Shaping a nanobody against a GntR C-terminal domain

A glutamate stood out at the edge of a largely nonpolar, helical site on the target, a GntR C-terminal domain-containing protein from Phyllobacteriaceae. In the starting complex it formed a salt bridge and a hydrogen bond with the binder, a nanobody.

Target sequence: MSMTRIMQAVAASQGSSDLFVLLRRLMDAGPTDTLLVRQIIEPQAAAAAVSNGNGADIEAIRAAHEKALNAATLHDFEHWDAVLHRSIFAATRNELLINLQDVLAAIREKPSWLRIKNKVITRAVQQKYTREHGAIVEAIAARNAQAAHDAMKLHLQSVTLDMFPQ

Starting binder: QVQLVQSGGGLVQAGGSLRLSCAASVRISSAYILGWYRQAPGKQRELVADIMLLNLTNYADSGKGRFTISRDNAKNTVYLQMNRLKPEDTAVYYCHAANLFDEEIEAWGQGTQVTVSS

In silico complex, binder last:
């Protein structure tokens, strides 16, 4: 039923099954490939957010981080983590980057990803990620593009080591 | 379990506007198809609009050009802006959410009456 619903929605709004095939192929990406793409794109997006974002964009980023800091459950943390990353991409003011982030975010909601996250993201790992996020947010608020890039790069390296130890 | 709570709606004169809101109890992200349906008395529930990944939208002909669906993932909320309302738009409006990866994850809002008087 839901696959039929997806196919119907795409066909009705976009008129082409080729777009659905493309989305299916993108959504089939594995964790390793997804993290590699994140490592390529997200540090640059953090730097671009400094250059292109306005004060309201910075406040949205700060607000999402504050919510993640105060999350009582892993589920709430994952929600505000997703909002934080999206807010950084929104601050780039680049529609293509925002669309790419939305695809990456959706891939990370696959059941196979959730199983890995539930195994890897302990309370201690969650606390580590909130500190790493803090460095990113501080760099963006200080309008320091290089520091924002480097902080995001280090965060994603940390995530990669946690997800794929050895 | 997704729970959807609707707000907005009510009585409006023809030509007027209303904005319907639907807030989810849990994260509604890019992995969801979000939509609005309506049911007039004696009729089957019909799609009004939906939105999915990449802001792909689909509008029923009856509301095309007058209605706009949008989403705010940070607030876990989906909206339906309805302009130039007609008496024929009178119905109970239902918010709907379905997960792209798990068809068993599906939810409906409680319904909101919209009444358009001439």
């Amino acid at each position: 039923m839901s696959m039929t619903r997806i196919m119907q929605a795409v066909a009705a709004s976009q008129g082409s099954s080729d777009l659905f095939v493309l989305l299916r192929r993108l959504m089939d990406a594995g964790p390793t490939d997804t993290l590699l793409v994140r490592q390529i794109i997200e540090p640059q997006a953090a730097a671009a957010a400094v250059s292109n974002g306005n004060g309201a964009d910075i406040e949205a980023i700060r607000a999402a981080h504050e919510k993640a800091l105060n999350a009582a459950t892993l589920h709430d943390f994952e929600h505000w983590d997703a909002v934080l990353h999206r807010s950084i991409f929104a601050a780039t003011r680049n529609e293509l980057l925002i669309n790419l982030q939305d695809v990456l975010a959706a891939i990370r909601e696959k059941p196979s990803w959730l199983r890995i996250k539930n195994k890897v993201i302990t309370r201690a790992v969650q606390q580590k990620y909130t500190r790493e996020h803090g460095a990113i947010v501080e760099a963006i608020a200080a309008r320091n593009a290089q520091a924002a890039h480097d902080a995001m790069k280090l965060h994603l390296q940390s995530v990669t080591l946690d997800m794929f130890p050895q | 379990q997704v729970q959807l709570v609707q707000s907005g709606g009510g009585l409006v004169q023809a030509g007027g506007s209303l904005r319907l809101s639907c807030a989810a109890s849990v994260r509604i992200s890019s992995a969801y198809i979000l939509g609005w349906y309506r049911q007039a008395p004696g009729k089957q529930r019909e799609l009004v609009a939906d939105i999915m990944l990449l802001n792909l939208t689909n509008y029923a002909d009856s509301g095309k050009g007058r209605f706009t669906i949008s989403r705010d993932n940070a607030k876990n909320t989906v909206y339906l802006q309805m302009n130039r309302l007609k008496p024929e738009d009178t119905a109970v409006y239902y918010c709907h959410a379905a997960n792209l990866f798990d068809e068993e994850i599906e939810a409906w809002g409680q319904g909101t009456q919209v009444t358009v008087s001439s």

That glutamate, the target's Glu109, faced CDR1. CDR2 lay against target Leu19, Leu23 and Val103, while CDR3 reached target Met27 and the N-terminus. Numbering is sequential along each chain, with no antibody scheme applied. All structures were predicted, and every effect was computed from the modelled interface rather than measured.

In the S30T and F101W variant, predicted recognition of the target improved over the start. Binder Thr30 added hydrogen bonds to the target backbone at Asp102 and Ala106. Trp101 kept the phenylalanine's packing against target Met27, Lys110 and Pro111, extended it to Ala106 and Glu109, and hydrogen-bonded to the Ala106 backbone, as an indole can and a phenyl ring cannot. Either mutation could have helped, and both were kept.

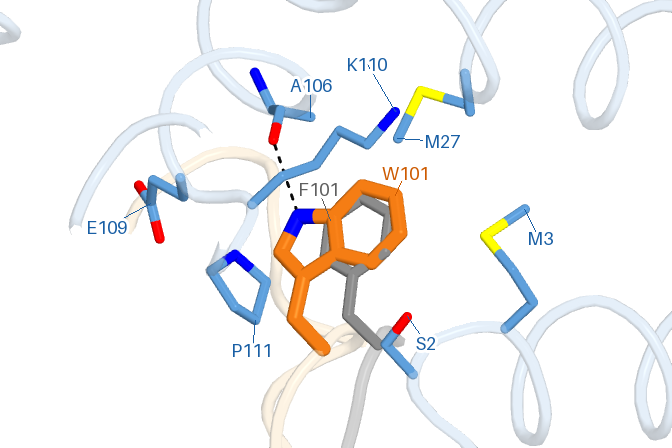
F101W beside target Met27, Ala106 and Pro111, with the old side chain gray, the new one orange and target residues blue. Throughout, dashed lines are the polar contacts of just the one model drawn; the text goes by what most predictions agree on, which may be fewer bonds.

With L100P and W101Y, predicted affinity diminished versus the best design so far. Binder Leu100 had rested on target Ile6, whereas proline only grazed Ser2 and Met3. Tyrosine preserved the hydrogen bond to target Ala106 but not the packing there, suggesting a looser CDR3 fit.

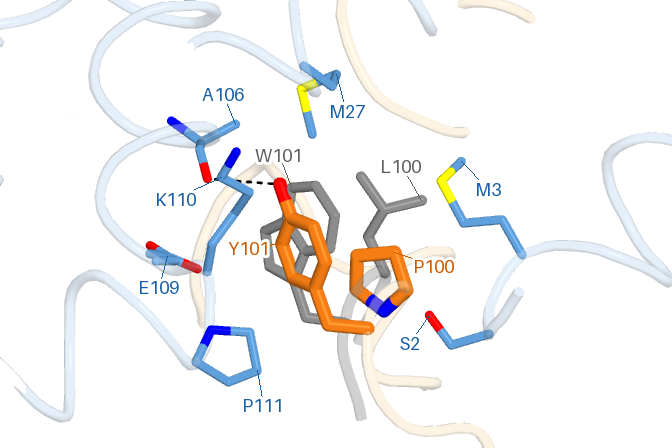
W101Y and L100P beside target Met3, Met27 and Ala106.

For N58V and L100I, modelled binding went up. Binder Asn58 had only brushed the target, while valine met its Val10, and isoleucine at 100 shifted from target Ile6 to Met3. Better nonpolar contact plausibly explained the gain, and both mutations were carried forward.

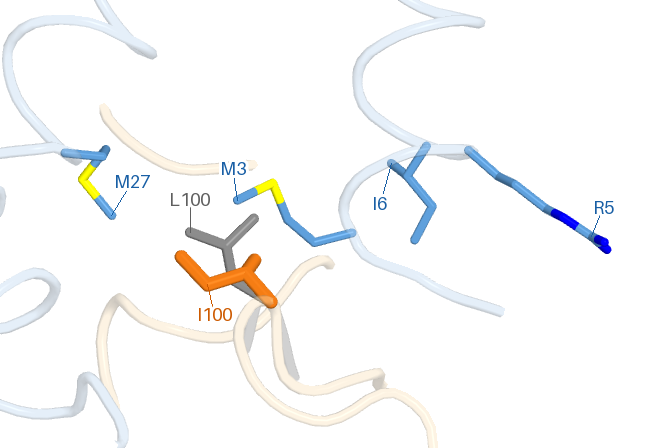
L100I beside target Met3, Ile6 and Met27.

Had M52P and V58A been adopted, predicted binding would have been far weaker. Binder Met52 had covered target Met7 and Val10, but proline held no stable contact. Alanine at 58 also let go of target Val10, so both mutations stripped packing from one hydrophobic patch.

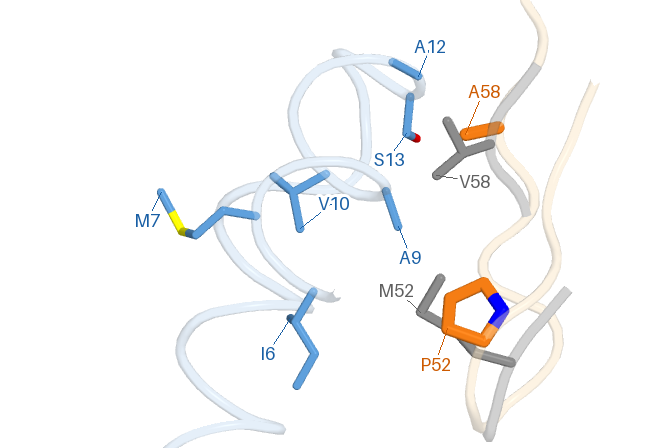
V58A and M52P beside target Met7, Val10 and Ser13.

Following R27G and I100A, computed binding was reduced. The binder lost the arginine's packing against target His79 and Val83 and the isoleucine's against Met3. A new salt bridge from binder Asp50 to target Arg5 apparently did not compensate for trimming those side chains.

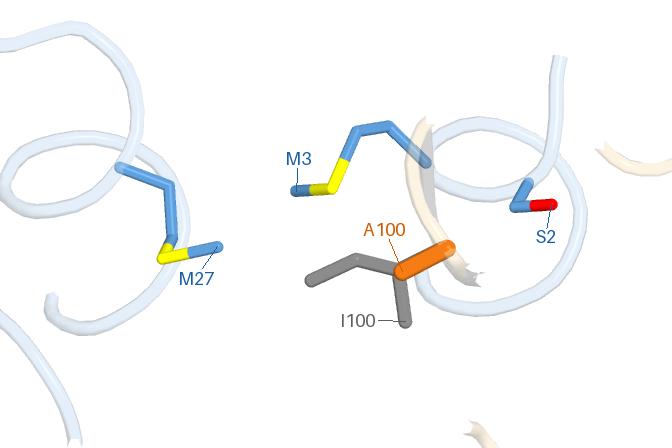
I100A beside target Ser2, Met3 and Met27.

Predicted affinity after T30P and E103D increased over the best design so far. Binder Pro30 gave up threonine's hydrogen bonds but sat against target Asp102 and Ala105. The shorter acid at 103 moved from target Met1 and Ser2 to Thr4 and the positively charged Arg5, hydrogen-bonding to the latter's backbone. Binder Ile100 also gained a backbone hydrogen bond to target Thr4. Closer seating of either loop may have contributed, and both mutations stayed.

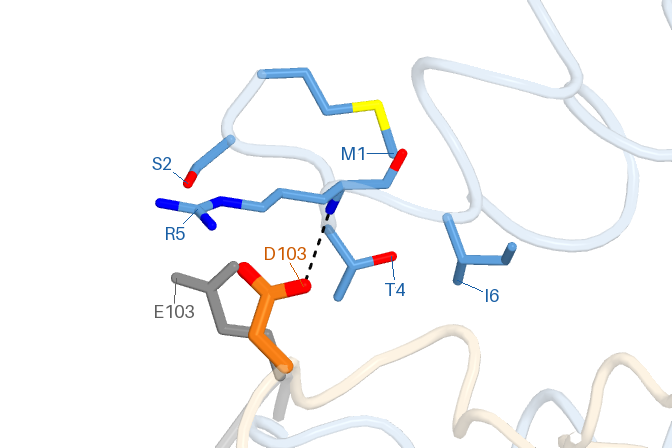
E103D beside target Ser2, Thr4 and Arg5.

In the R27Y and L53I variant, predicted recognition was about equal to that of the best design so far. Tyrosine removed a positive charge near target Arg86 and added packing on His79, while isoleucine kept target Leu23 and Val103 but lost Asp102. The effects were perhaps small or offsetting, and neither mutation was kept.

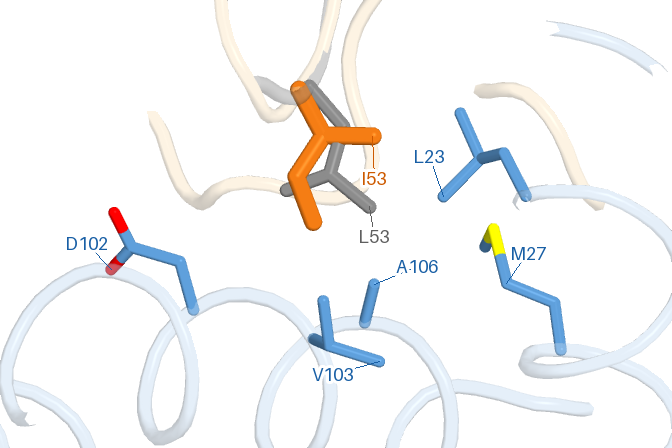
L53I beside target Leu23, Asp102 and Val103.

With L53F and T57A, modelled affinity diminished sharply. Phenylalanine kept the leucine's contacts and added target Met27 and Ala106, but binder position 57 lost its backbone hydrogen bond to target Gln14. The bulky ring may have displaced CDR2, although the alanine could also have been responsible.

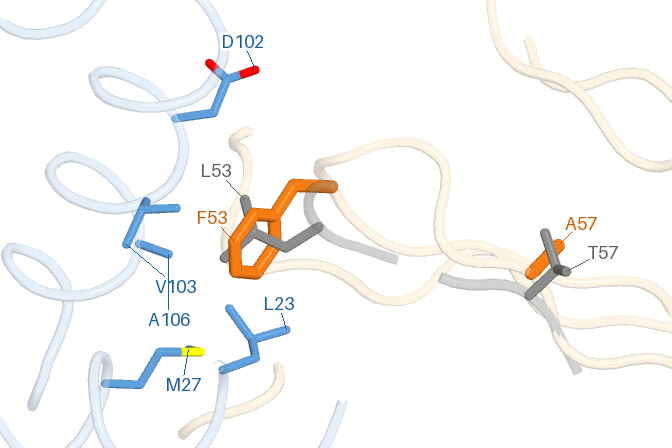
L53F and T57A with target Leu23, Met27 and Val103.

For A31L and N99S, predicted binding went far down. Leucine touched the same target residues as alanine, Ala106 and Glu109, and serine replaced glancing contacts with a backbone hydrogen bond to target Thr4. Elsewhere, binder Pro30 left target Ala105, and binder Leu56 and Thr57 left Gln14. Crowding at position 31 was one possible cause.

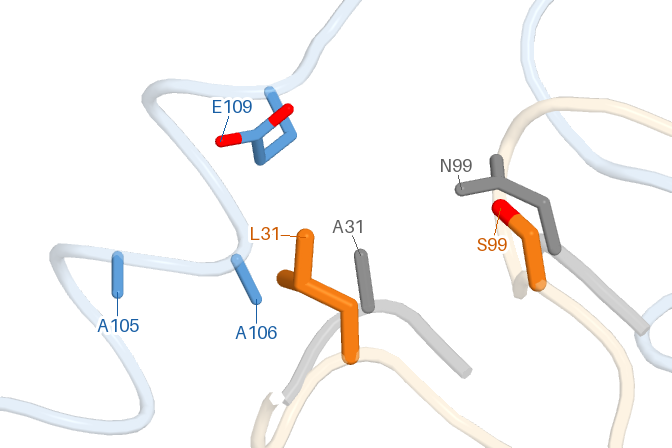
A31L and N99S with target Ala105, Ala106 and Glu109.

Had L53F and V58N gone ahead, the best design so far would have been much the better predicted binder. The ring again reached target Met27, while polar Asn58 held target Ser13 but lost the valine's Val10 and Gln14. Binder Leu56 also came away from target Gln14, Leu19 and Phe20, suggesting a wider disturbance of CDR2.

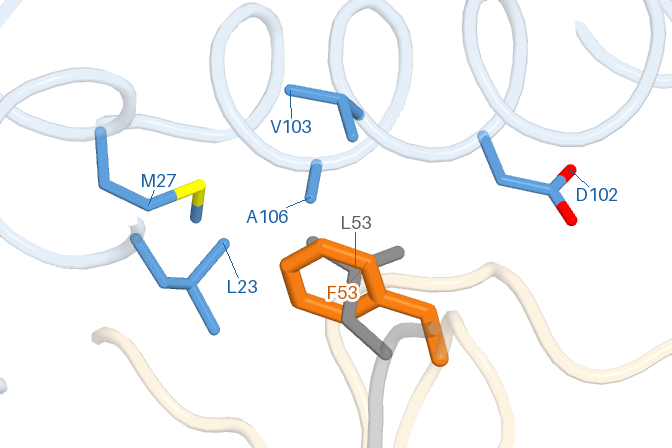
L53F beside target Leu23, Met27 and Ala106.

Following L56I and D103K, computed binding was reduced. Isoleucine kept target Leu19 but traded Gln14 and Phe20 for Leu23. Lysine lost the aspartate's hold on target Thr4 and Arg5, as might be expected of a positive charge placed near an arginine.

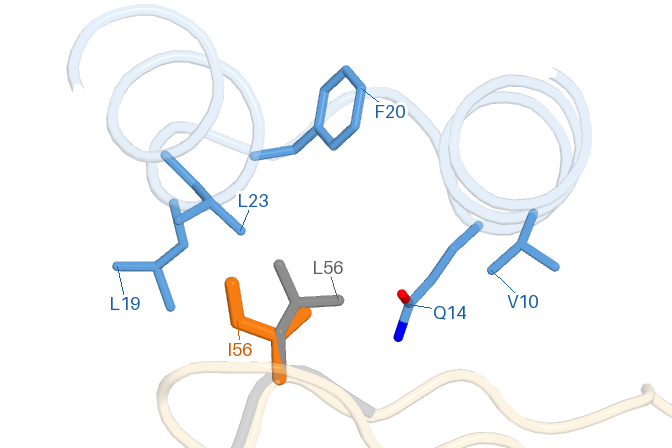
L56I beside target Gln14, Leu19, Phe20 and Leu23.

Predicted affinity after P30A and L54R decreased greatly. Alanine exchanged target Asp102 for Ala106. Binder Leu54 had lain against target Asn99 and Val103, whereas arginine reached Ile98 and formed a salt bridge with Glu95. The binder shifted as a whole, so that bridge may have come at the expense of the existing fit.

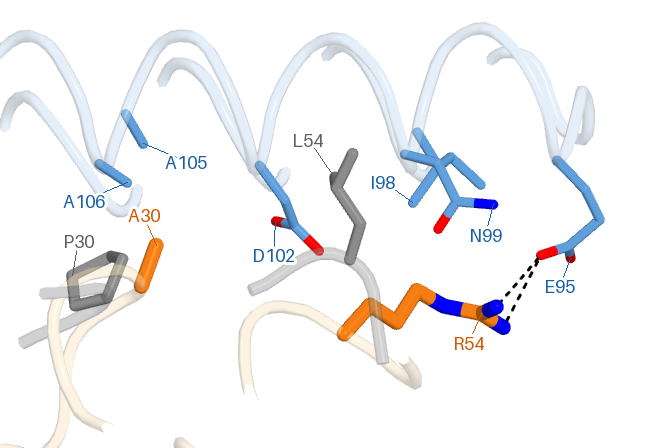
L54R and P30A beside target Glu95, Ile98 and Ala105, with the old binder laid onto the new pose.

In the I100S and W101V variant, modelled recognition was far poorer. Serine lost the isoleucine's packing on target Met7 and Met27, along with the backbone hydrogen bond to Thr4. Valine reached only target Glu109 and Lys110 and could not replace the indole's hydrogen bond. CDR3 probably needed more nonpolar surface than these small residues offered.

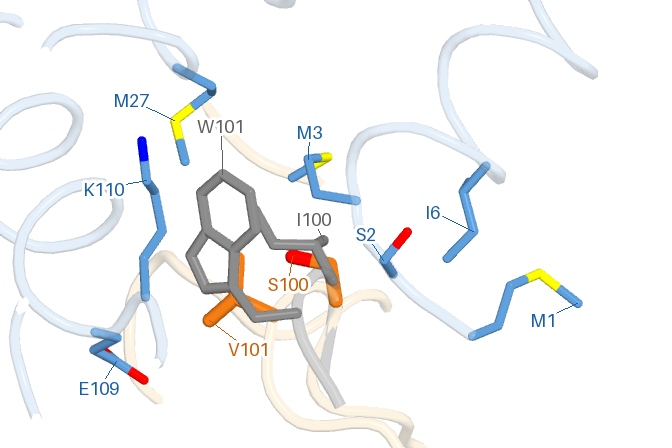
W101V and I100S beside target Met27, Glu109 and Lys110.

With M52V and I100L, predicted affinity diminished. Binder position 52 switched from target Met7 to Phe20, and the nanobody settled differently. Leucine, though the same size as isoleucine, only skimmed target Met3 and Met27 and lacked the backbone bond to Thr4, hinting that branching mattered.

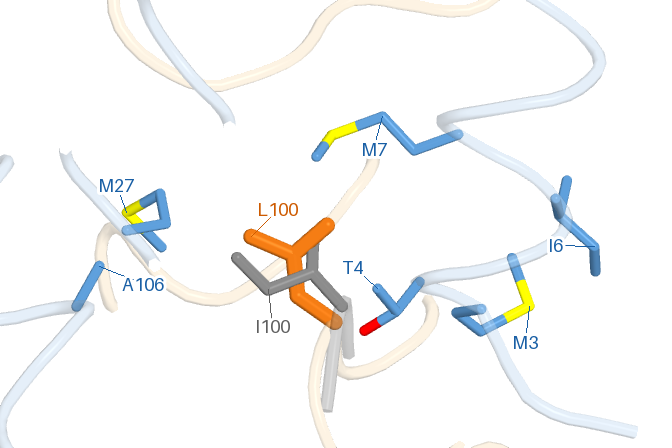
I100L beside target Thr4, Met7 and Met27.

For D50G and N99I, computed binding went down steeply. Both binder residues had made only marginal contact and their replacements made no lasting one, so direct contacts explained little. Binder residues 56 to 58 all lost target Gln14, which suggested an indirect effect on loop shape.

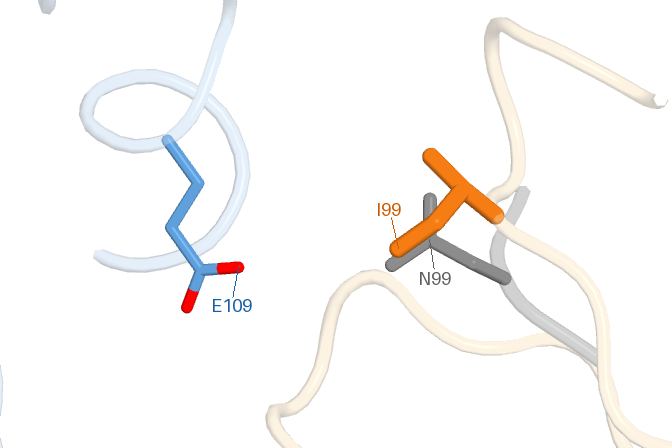
N99I with target Glu109.

Had P30L and L53F been accepted, predicted binding would have fallen far below that of the best design so far. Leucine at 30 kept target Asp102 but lost Ala105, and phenylalanine traded target Asp102 for Met27. Every variant containing L53F fared badly, which cast suspicion on the ring, though it was never tested alone.

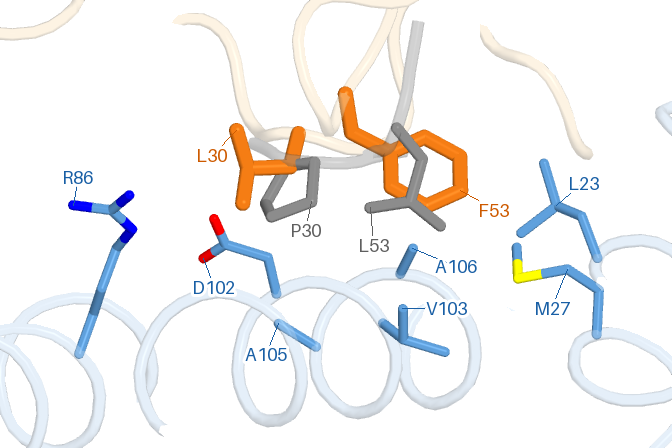
L53F and P30L beside target Met27, Asp102 and Ala105.

Following L54I and I100L, modelled binding was reduced. Isoleucine at 54 held target Asn99 but lost Val103. Leucine at 100 again lacked firm packing on target Met7 and Met27 and the backbone bond to Thr4.

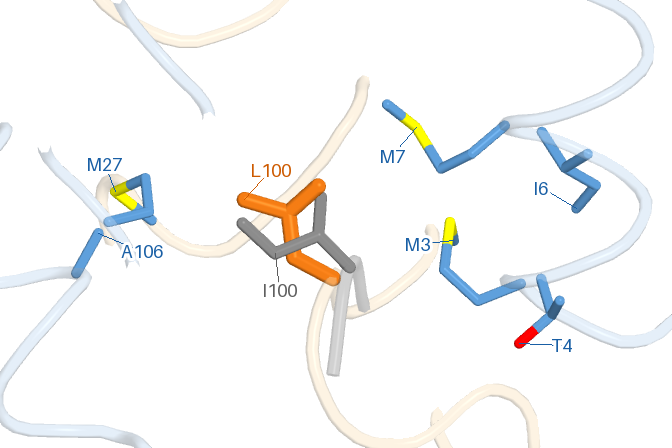
I100L beside target Met3, Thr4, Met7 and Met27.

Predicted affinity after V26A and L54I was roughly maintained, and neither mutation was kept. Binder position 26 had no stable contact before or after, and Ile54 this time exchanged target Val103 for Leu19 and Leu23. Since L54I seemed tolerated, I100L was the likelier cause of the preceding loss.

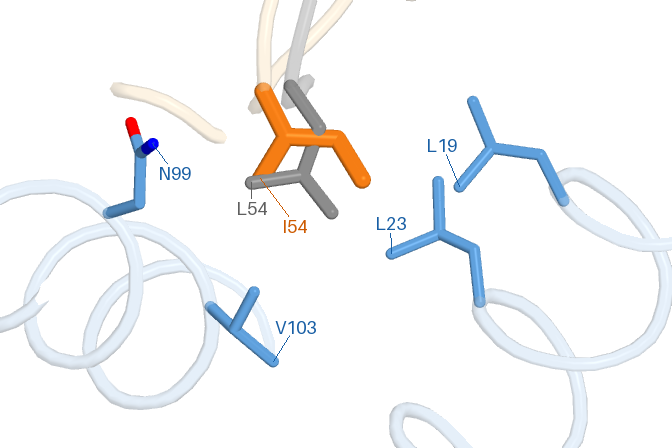
L54I beside target Leu19, Leu23, Asn99 and Val103.

The best design overall carried S30P, N58V, L100I, F101W and E103D. It was predicted to bind far better than the start, with a confidently modelled interface.

Final binder: QVQLVQSGGGLVQAGGSLRLSCAASVRISPAYILGWYRQAPGKQRELVADIMLLNLTVYADSGKGRFTISRDNAKNTVYLQMNRLKPEDTAVYYCHAANIWDDEIEAWGQGTQVTVSS

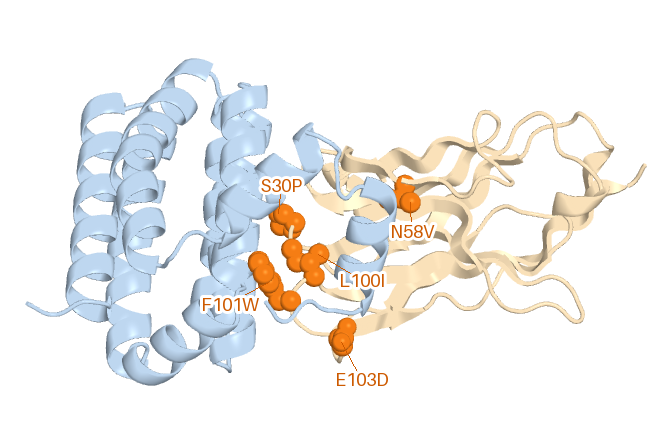
The final complex, with the target pale blue, the binder pale orange and side chains that differ from the start as orange spheres.

Because mutations came in pairs, preferences at single positions remained inferences. In CDR3, the predictions favored a large aromatic hydrogen-bond donor, Trp101, across target Met27, Ala106 and Pro111, a beta-branched Ile100 against target Met7 and Met27, and a short acid, Asp103, beside target Thr4 and Arg5. In CDR2 they favored medium-sized nonpolar side chains: Met52 on target Met7, Leu53 and Leu54 around target Val103, Leu56 on target Leu19 and Phe20, and Val58 on target Val10. CDR1 did best with compact Pro30 and Ala31, while Ser29 hydrogen-bonded to target Glu109.

The predictions disfavored variants with extra bulk at binder positions 30, 31 or 53, positive charge at 54 or 103, smaller residues or proline at 52 and 100, a smaller residue at 101, or replacement of Asp50 and Asn99. Many weaker variants loosened CDR2's contact with target Gln14, and a new salt bridge did not make up for lost packing.